# Side-chain substitutions in a minibinder against Fervidobacterium ribonuclease HI

Target, Fervidobacterium ribonuclease HI: MLKVYTDGSYKNGFVSYGFLLSSPVLGGEQIVAKVSKATTELQNVEAELKAALYALNYVKQEKLDEKFPVIVLCSDIDIIKKALSGKVNSQNPEVVKYVEELKNIAKSLKCRLCLEKVRGHENHVHNKLDIHLRRKINRYIAERTQAYA

Starting 93-residue minibinder: MVESLSIKQEKSGEEPKVKLEKDGDNARLTLEFRGERREEVIKNDLGEVLHAVHEFREELKEKNPDAVKDDPFWEVKIKSGGKVREFWIPNAL

A model of the two together, with the target as the first chain:
Amino acid sequence: MLKVYTDGSYKNGFVSYGFLLSSPVLGGEQIVAKVSKATTELQNVEAELKAALYALNYVKQEKLDEKFPVIVLCSDIDIIKKALSGKVNSQNPEVVKYVEELKNIAKSLKCRLCLEKVRGHENHVHNKLDIHLRRKINRYIAERTQAYA
Amino acid sequence: MVESLSIKQEKSGEEPKVKLEKDGDNARLTLEFRGERREEVIKNDLGEVLHAVHEFREELKEKNPDAVKDDPFWEVKIKSGGKVREFWIPNAL
Repeated sequence: MLKVYTDGSYKNGFVSYGFLLSSPVLGGEQIVAKVSKATTELQNVEAELKAALYALNYVKQEKLDEKFPVIVLCSDIDIIKKALSGKVNSQNPEVVKYVEELKNIAKSLKCRLCLEKVRGHENHVHNKLDIHLRRKINRYIAERTQAYA
Repeated sequence: MVESLSIKQEKSGEEPKVKLEKDGDNARLTLEFRGERREEVIKNDLGEVLHAVHEFREELKEKNPDAVKDDPFWEVKIKSGGKVREFWIPNAL
């Protein structure tokens, strides 16, 4: 069983999003994260969708769905459940695109996917990811707001 | 090691019958829902239990699709190490 923690943050028109993998089989913890300009008005919801997409694309790219019979996607938000149920209703074409991509990548996995809700404040691993994402977005914004802008 | 589990179909609220009989490092897991039954001996760990529950739902989709087709998730509560953890098994898309 592989646990994949996902998280996203929004600040000042930017999103940071990423995931943390933890397994003895993989030799420990690995964090992968990015920052980009927000493309919707949904703020943290956009960040969480991108985090889940980024995580599942990485799982597929690295063939982790061939190594682990069960993958548990751990998050503290319900949007992933809504996306996978097909119940997300949005007029924003980018949100529709992210939801469809998430459903397609989840369907393509060669393993069984489960979801687990975790509270960030109560989980040290998820909290580590949250801190990393907040630091990354703050640094990115600072670089973009230098006086020569 | 899994101590107990319960399963609830999220939308309908129906609960599959669950029996977990521990035997050392193994368990006999019996699942029954809407006239379908699956019994197997598995290693008694969280991953194996989640996989077995997932496989039973996949069998239902094939053998009795009306039992599960309208529900997006099964809620699975697993007690292990004195703690209850909650999982959701999506309907395969």

The site centered on target strands carrying Val70, Val72 and Arg112 through Lys117, flanked by helical residues including Lys81, Leu84 and Ser85. The binder met it with its first helix, its fifth and sixth strands and nearby loops. All structures and binding effects here are model predictions, so experiments could turn out differently.

## L50N + F87W + L93F

L50N + F87W + L93F reduced predicted binding relative to the starting design. In the binder's helix, Asn50 touched target Met1 instead of Cys114, where leucine had packed. Trp87 exchanged target Val72 for Cys114 and hydrogen-bonded to Glu116, while Phe93 added target Ala106 and Lys107. Those gains may not have repaid the loss of greasy packing at position 50.

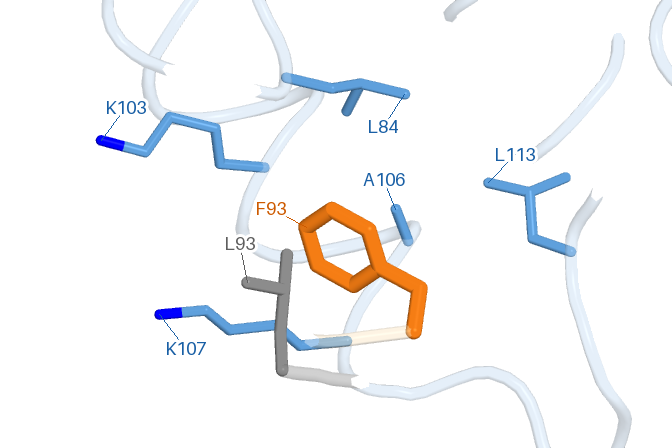
L93F near target Leu84, Ala106 and Lys107, with the old binder overlaid on the new pose (old side chain gray, new orange, target residues blue). Each close-up shows one of several predicted models, with close polar atoms joined by dashes; only those that persist from model to model count as bonds in the text.

## H51N + E58K + F87L

Predicted binding fell with H51N + E58K + F87L. The shorter Asn51 gave up histidine's packing against target Pro69 and Val70. Lys58 put a positive charge beside target Arg112, where glutamate had been complementary, so repulsion plausibly contributed. Leu87 kept phenylalanine's target partners, Val72 and Glu116.

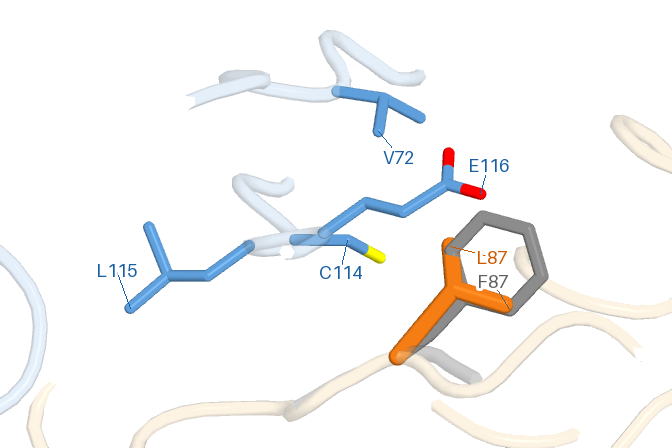
F87L beside target Val72, Cys114 and Glu116.

## R85H + F87R

R85H + F87R sharply reduced predicted binding. On the binder's sixth strand, His85 lost arginine's salt bridge to target Glu116. Arg87 formed its own, but brought a charge close to target Lys3 and against Val72 and Cys114. That largely nonpolar patch probably suited phenylalanine better.

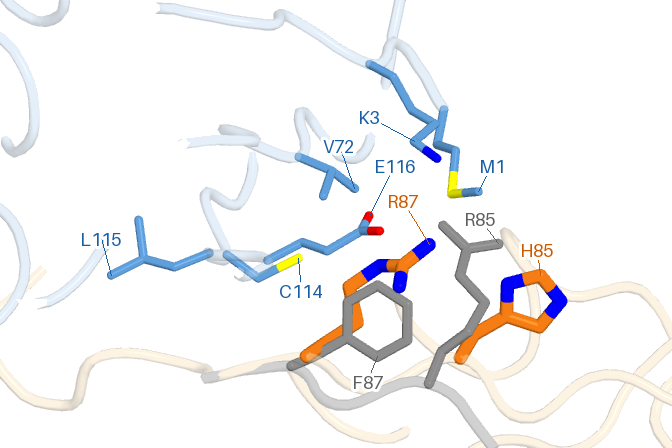
F87R and R85H near target Lys3, Val72 and Glu116.

## F87M + W88F

With F87M + W88F, predicted binding was essentially unchanged. Met87, flexible but still hydrophobic, stayed against target Val72 and Glu116. Phe88 packed on target Ile77 and Lys81, giving up tryptophan's side-chain contacts along Leu115 to Lys117 but keeping the backbone hydrogen bond to Leu115. A smaller ring seemed sufficient, though neither substitution was carried forward.

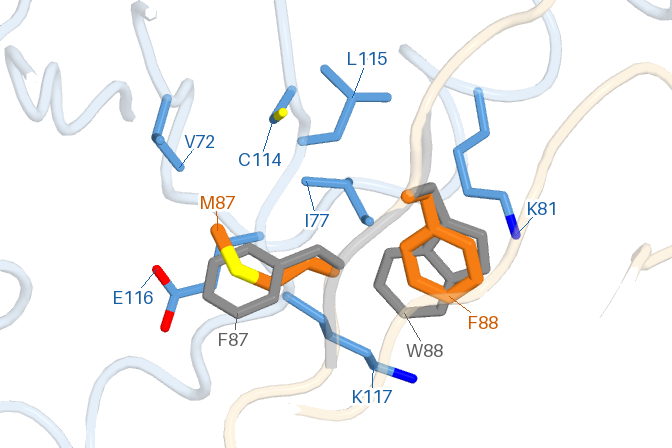
W88F and F87M among target Val72, Ile77, Lys81 and Leu115.

## L50W + R85K + W88D

Predicted binding was greatly reduced by L50W + R85K + W88D, and no reliable pose emerged. Tryptophan may have been too bulky for binder Leu50's place against target Cys114. Lysine kept the charge at 85 with less reach, while aspartate removed the ring that had covered target Lys81 and Leu115.

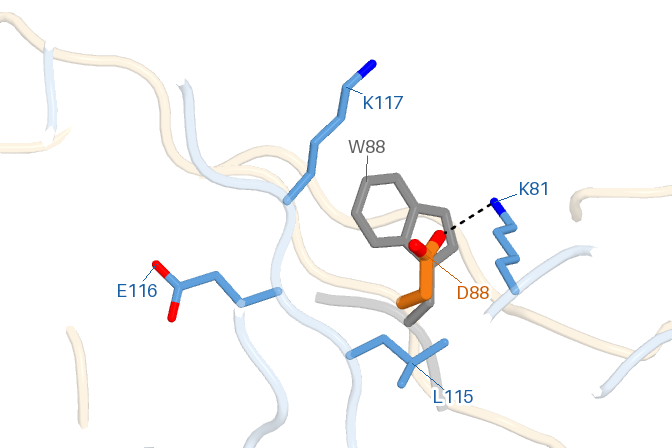
W88D with target Lys81, Leu115, Glu116 and Lys117.

## L50F + E58A

The L50F + E58A candidate had reduced predicted binding. Phe50 spread beyond target Cys114 onto Met1, Val70 and Val72, while binder His51 lost its contact with Val70. Ala58 no longer reached target Arg112. Either crowding along the helix or the missing acid could have outweighed the extra packing.

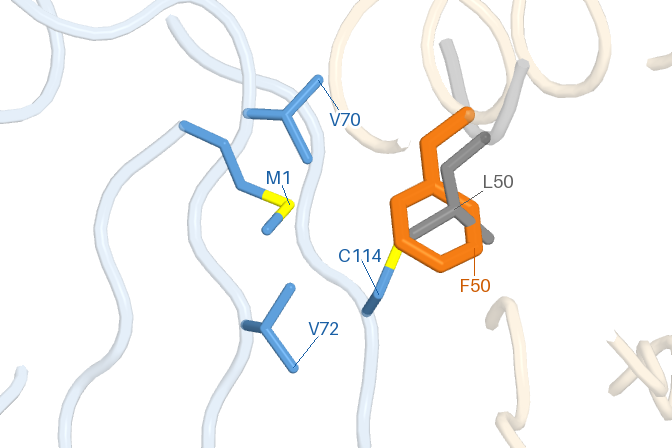
L50F against target Met1, Val70, Val72 and Cys114.

## L46Y + L50Q + E86R

A large reduction in predicted binding followed L46Y + L50Q + E86R. Tyr46 only grazed target Met1, which leucine had packed against, and polar Gln50 left target Cys114 for Met1. Arg86, like the glutamate before it, made little contact. Binder His51 and Phe87 also lost target Val70 and Val72, respectively, suggesting that the hydrophobic center had loosened.

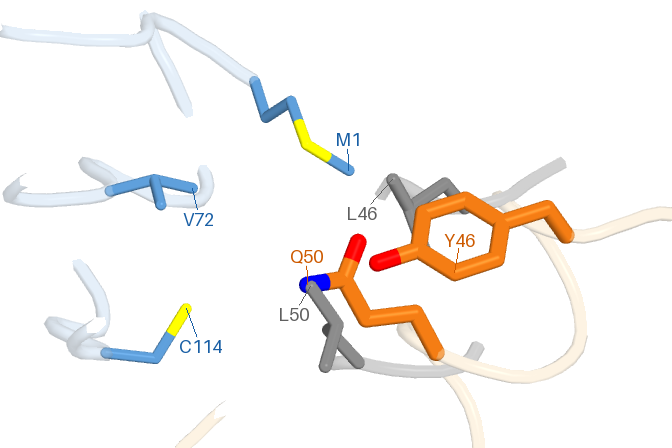
L50Q and L46Y near target Met1, Val72 and Cys114.

## E10R + F73I

E10R + F73I lowered predicted binding. Reversing the charge at binder loop position 10 removed the salt bridge to target Lys81. On the fifth strand, Ile73 still touched target Lys81 and Ser85 but fell short of Leu115, which phenylalanine had reached. Either loss could have mattered.

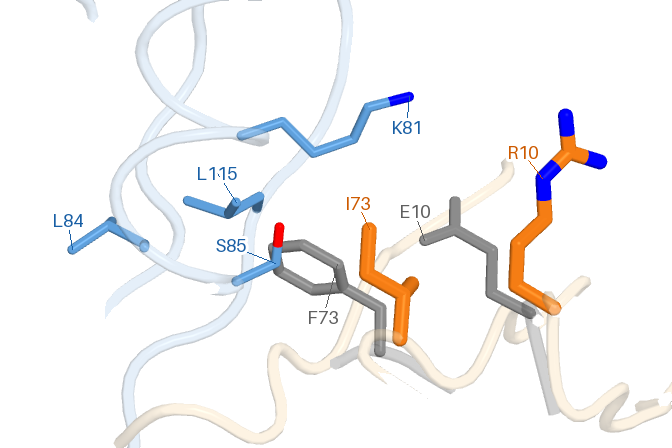
F73I and E10R around target Lys81, Ser85 and Leu115.

## L50Y + P72Y + E86D

For L50Y + P72Y + E86D, predicted binding was much reduced, with no dependable pose to inspect. Large rings replaced binder Leu50, against target Cys114, and binder Pro72, against target Ser85, so poor fit was a reasonable suspicion. Asp86 shortened a side chain that had made only glancing contact.

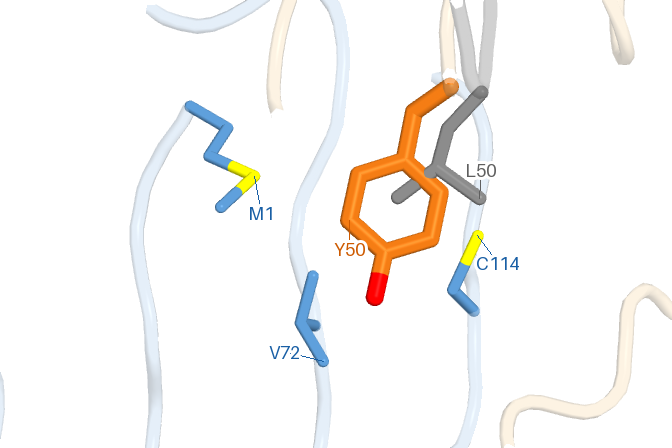
L50Y with target Met1, Val72 and Cys114.

## P72M + F73Y + P90F

Predicted binding dropped with P72M + F73Y + P90F. Met72 lost proline's contact with target Ser85, and Tyr73 traded target Leu115 for Lys87. Phe90 covered target Lys81, Leu84, Ser85 and Leu115, far more than proline had, but binder Glu10 lost its salt bridge to Lys81. The added ring may have displaced useful interactions.

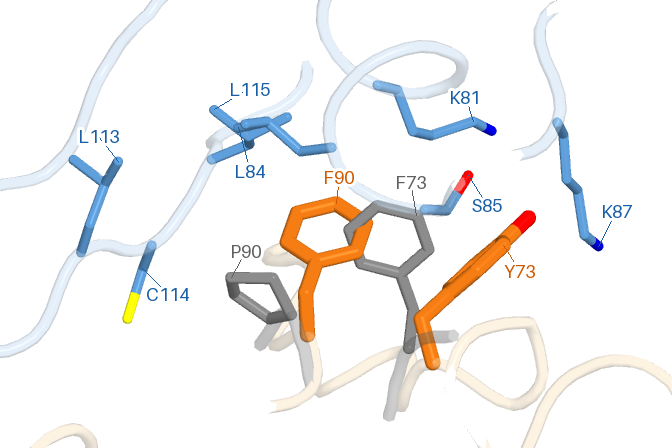
F73Y and P90F near target Lys81, Leu84, Ser85 and Leu115.

## H51Y + R85H

H51Y + R85H improved predicted binding and became the best design so far. Tyr51 kept histidine's packing on target Pro69 and Val70 and extended to Arg112, whose long side chain can lie against an aromatic ring. His85 gave up the salt bridge to target Glu116 but also relieved the like-charge pairing with Lys3. Either substitution could have helped, and the gain came despite binder His54 losing its hydrogen bond to the target Leu113 backbone.

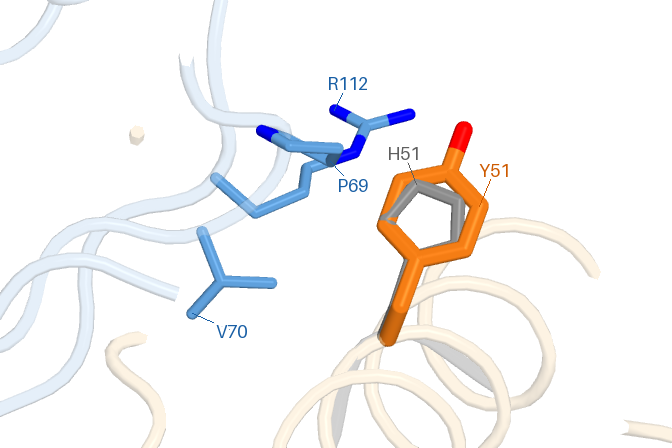
H51Y against target Pro69, Val70 and Arg112.

## L50K + F87I + I89A

Against this new baseline, L50K + F87I + I89A reduced predicted binding severely and left the pose uncertain. Lysine introduced a charge where binder Leu50 had covered target Val70 and Cys114, a likely penalty. Ile87 removed the ring over target Val72, and Ala89 trimmed a residue at the edge of Cys114.

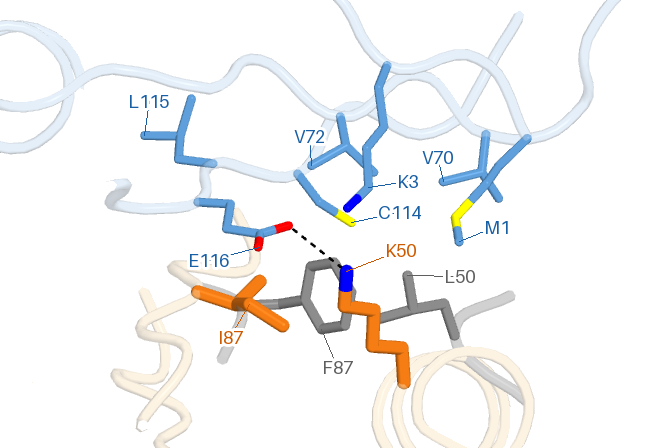
F87I and L50K with target Val70, Val72, Cys114 and Glu116.

## K83F + A92M

K83F + A92M left predicted binding about unchanged and was not kept. Binder position 83 had no lasting target contact as either residue. Met92 reached target Ala106 and Lys107 more fully than alanine had, but binder Leu93 lost Ala106, so the terminal loop may simply have redistributed its packing.

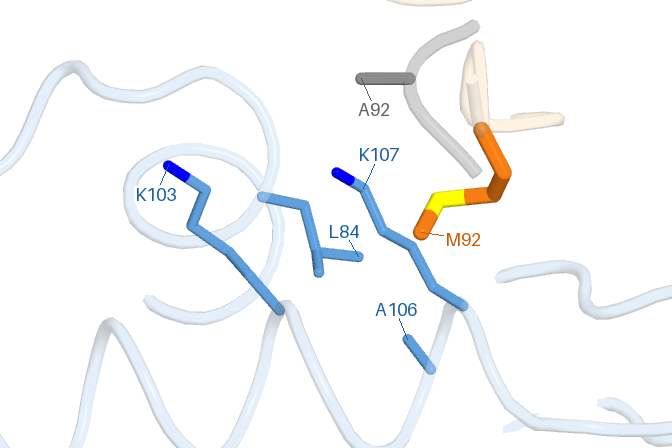
A92M near target Leu84, Ala106 and Lys107.

## H85R + W88Y

Predicted binding held steady with H85R + W88Y, so the best design so far stayed in place. Arg85 restored both the salt bridge to target Glu116 and the unfavorable approach to Lys3. Tyr88 behaved like the earlier phenylalanine, packing on target Ile77 and Lys81 while preserving the backbone bond to Leu115.

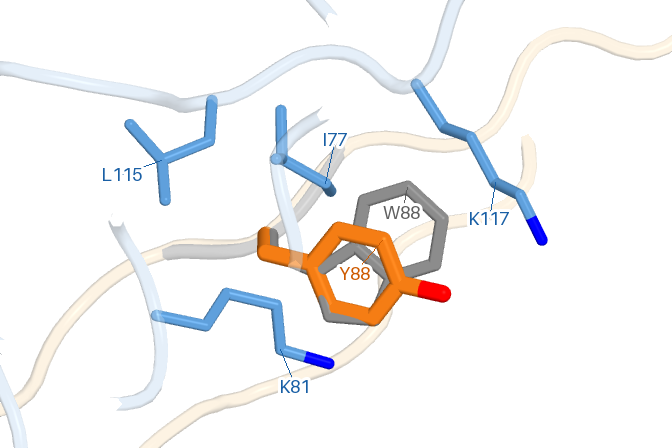
W88Y beside target Ile77, Lys81, Leu115 and Lys117.

## L50W + E58Q + P90M

L50W + E58Q + P90M brought a steep reduction in predicted binding, and the binder could not be placed with confidence. Gln58 removed a charge near target Arg112, and Met90 replaced a proline that skimmed target Leu113 and Cys114. Both Trp50 candidates had now lost their pose, hinting at limited room over target Val70 and Cys114.

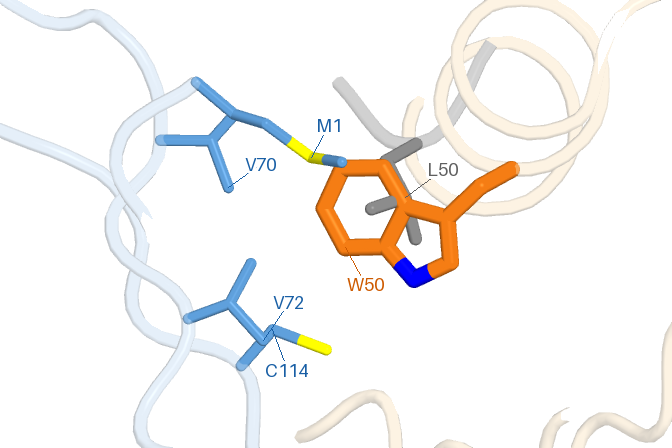
L50W with target Met1, Val70, Val72 and Cys114.

## E10D + L46T + W88Y

Predicted binding improved with E10D + L46T + W88Y, and all three were carried forward alongside Tyr51 and His85. Asp10 kept the salt bridge to target Lys81 on a shorter side chain, and the smaller Thr46 still packed on target Met1. Tyr88 again shifted toward target Ile77, and binder Glu86 gained a backbone hydrogen bond to target Lys117. Those last changes had also appeared with H85R + W88Y without any gain, so the contacts did not fully explain the improvement.

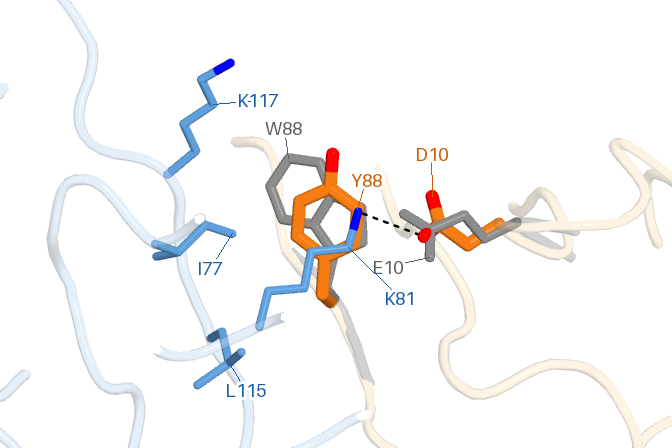
W88Y and E10D near target Ile77, Lys81 and Lys117.

## Y51N + P72D

Y51N + P72D made no appreciable difference to predicted binding and was not adopted. Asn51 lost tyrosine's packing on target Pro69, Val70 and Arg112, and Asp72 lost proline's contact with target Ser85. Binder Asp71, however, gained a salt bridge to target Lys87. That may have compensated, or the ring at 51 may have been dispensable.

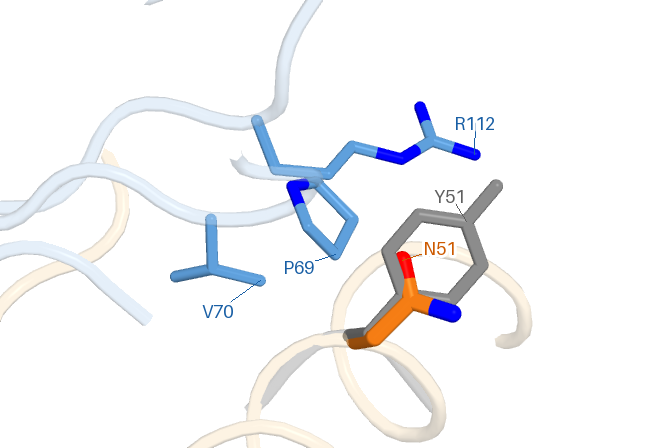
Y51N beside target Pro69, Val70 and Arg112.

## L20F + F56L + E58D

After L20F + F56L + E58D, predicted binding was effectively unchanged. Binder positions 20 and 56 had no persistent target contact before or after. Asp58 formed a salt bridge with target Arg112, which glutamate had only brushed, but binder Arg57 also came near that positive charge, possibly canceling the benefit.

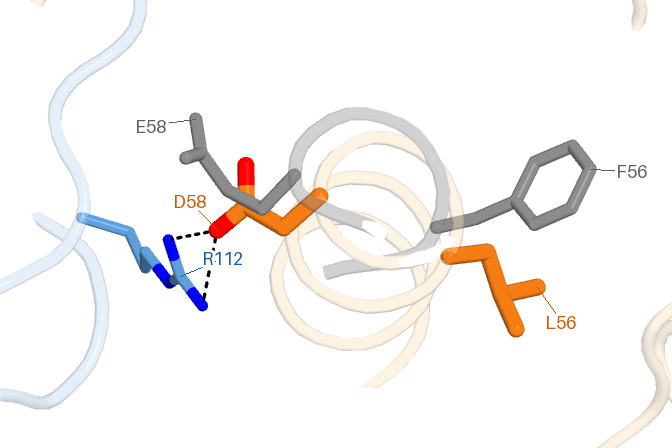
E58D and F56L with target Arg112.

## The resulting design

The best design overall carried E10D + L46T + H51Y + R85H + W88Y. Its predicted binding was greatly improved over the start, and its modelled interface was confident.

Final sequence: MVESLSIKQDKSGEEPKVKLEKDGDNARLTLEFRGERREEVIKNDTGEVLYAVHEFREELKEKNPDAVKDDPFWEVKIKSGGKVHEFYIPNAL

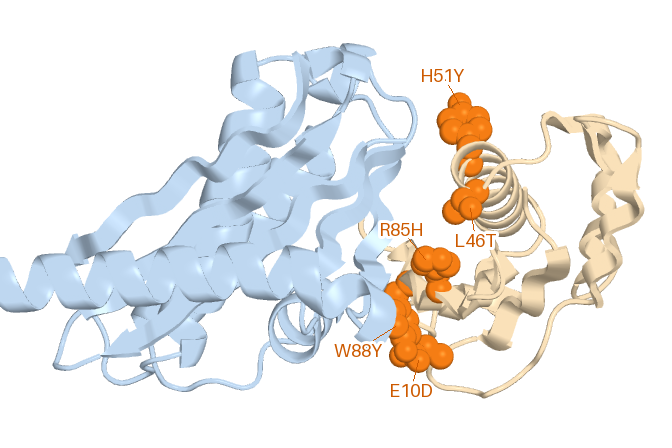
The final complex, with the target pale blue, the binder pale orange and side chains that differ from the start as orange spheres.

## What this target wants from a binder

The predictions favor a hydrophobic center with leucine at binder position 50, over target Val70 and Cys114, and phenylalanine at 87, over target Val72. Every candidate that replaced Leu50, whether with an aromatic, polar or charged residue, did worse, although each carried other substitutions too. At 87, only methionine appeared in a candidate that held level.

Around that center, they favor Phe73 reaching target Leu115 and an aromatic at 88 against target Lys81, with the backbone at binder 86 and 88 paired to target Lys117 and Leu115. Tyr51, His85 and Thr46 belonged to the improved combinations, but none was shown to be essential. In the final model, His85 hydrogen-bonded to target Glu116 without arginine's charge clash with Lys3.

At the edges, the predictions favor acids facing the target's basic residues: binder position 10 toward Lys81, and 55 and 58 toward Arg112. They argue against positive charges at 10, 58 or 87, against losing the ring at 88, and against adding bulk just to touch more of the target.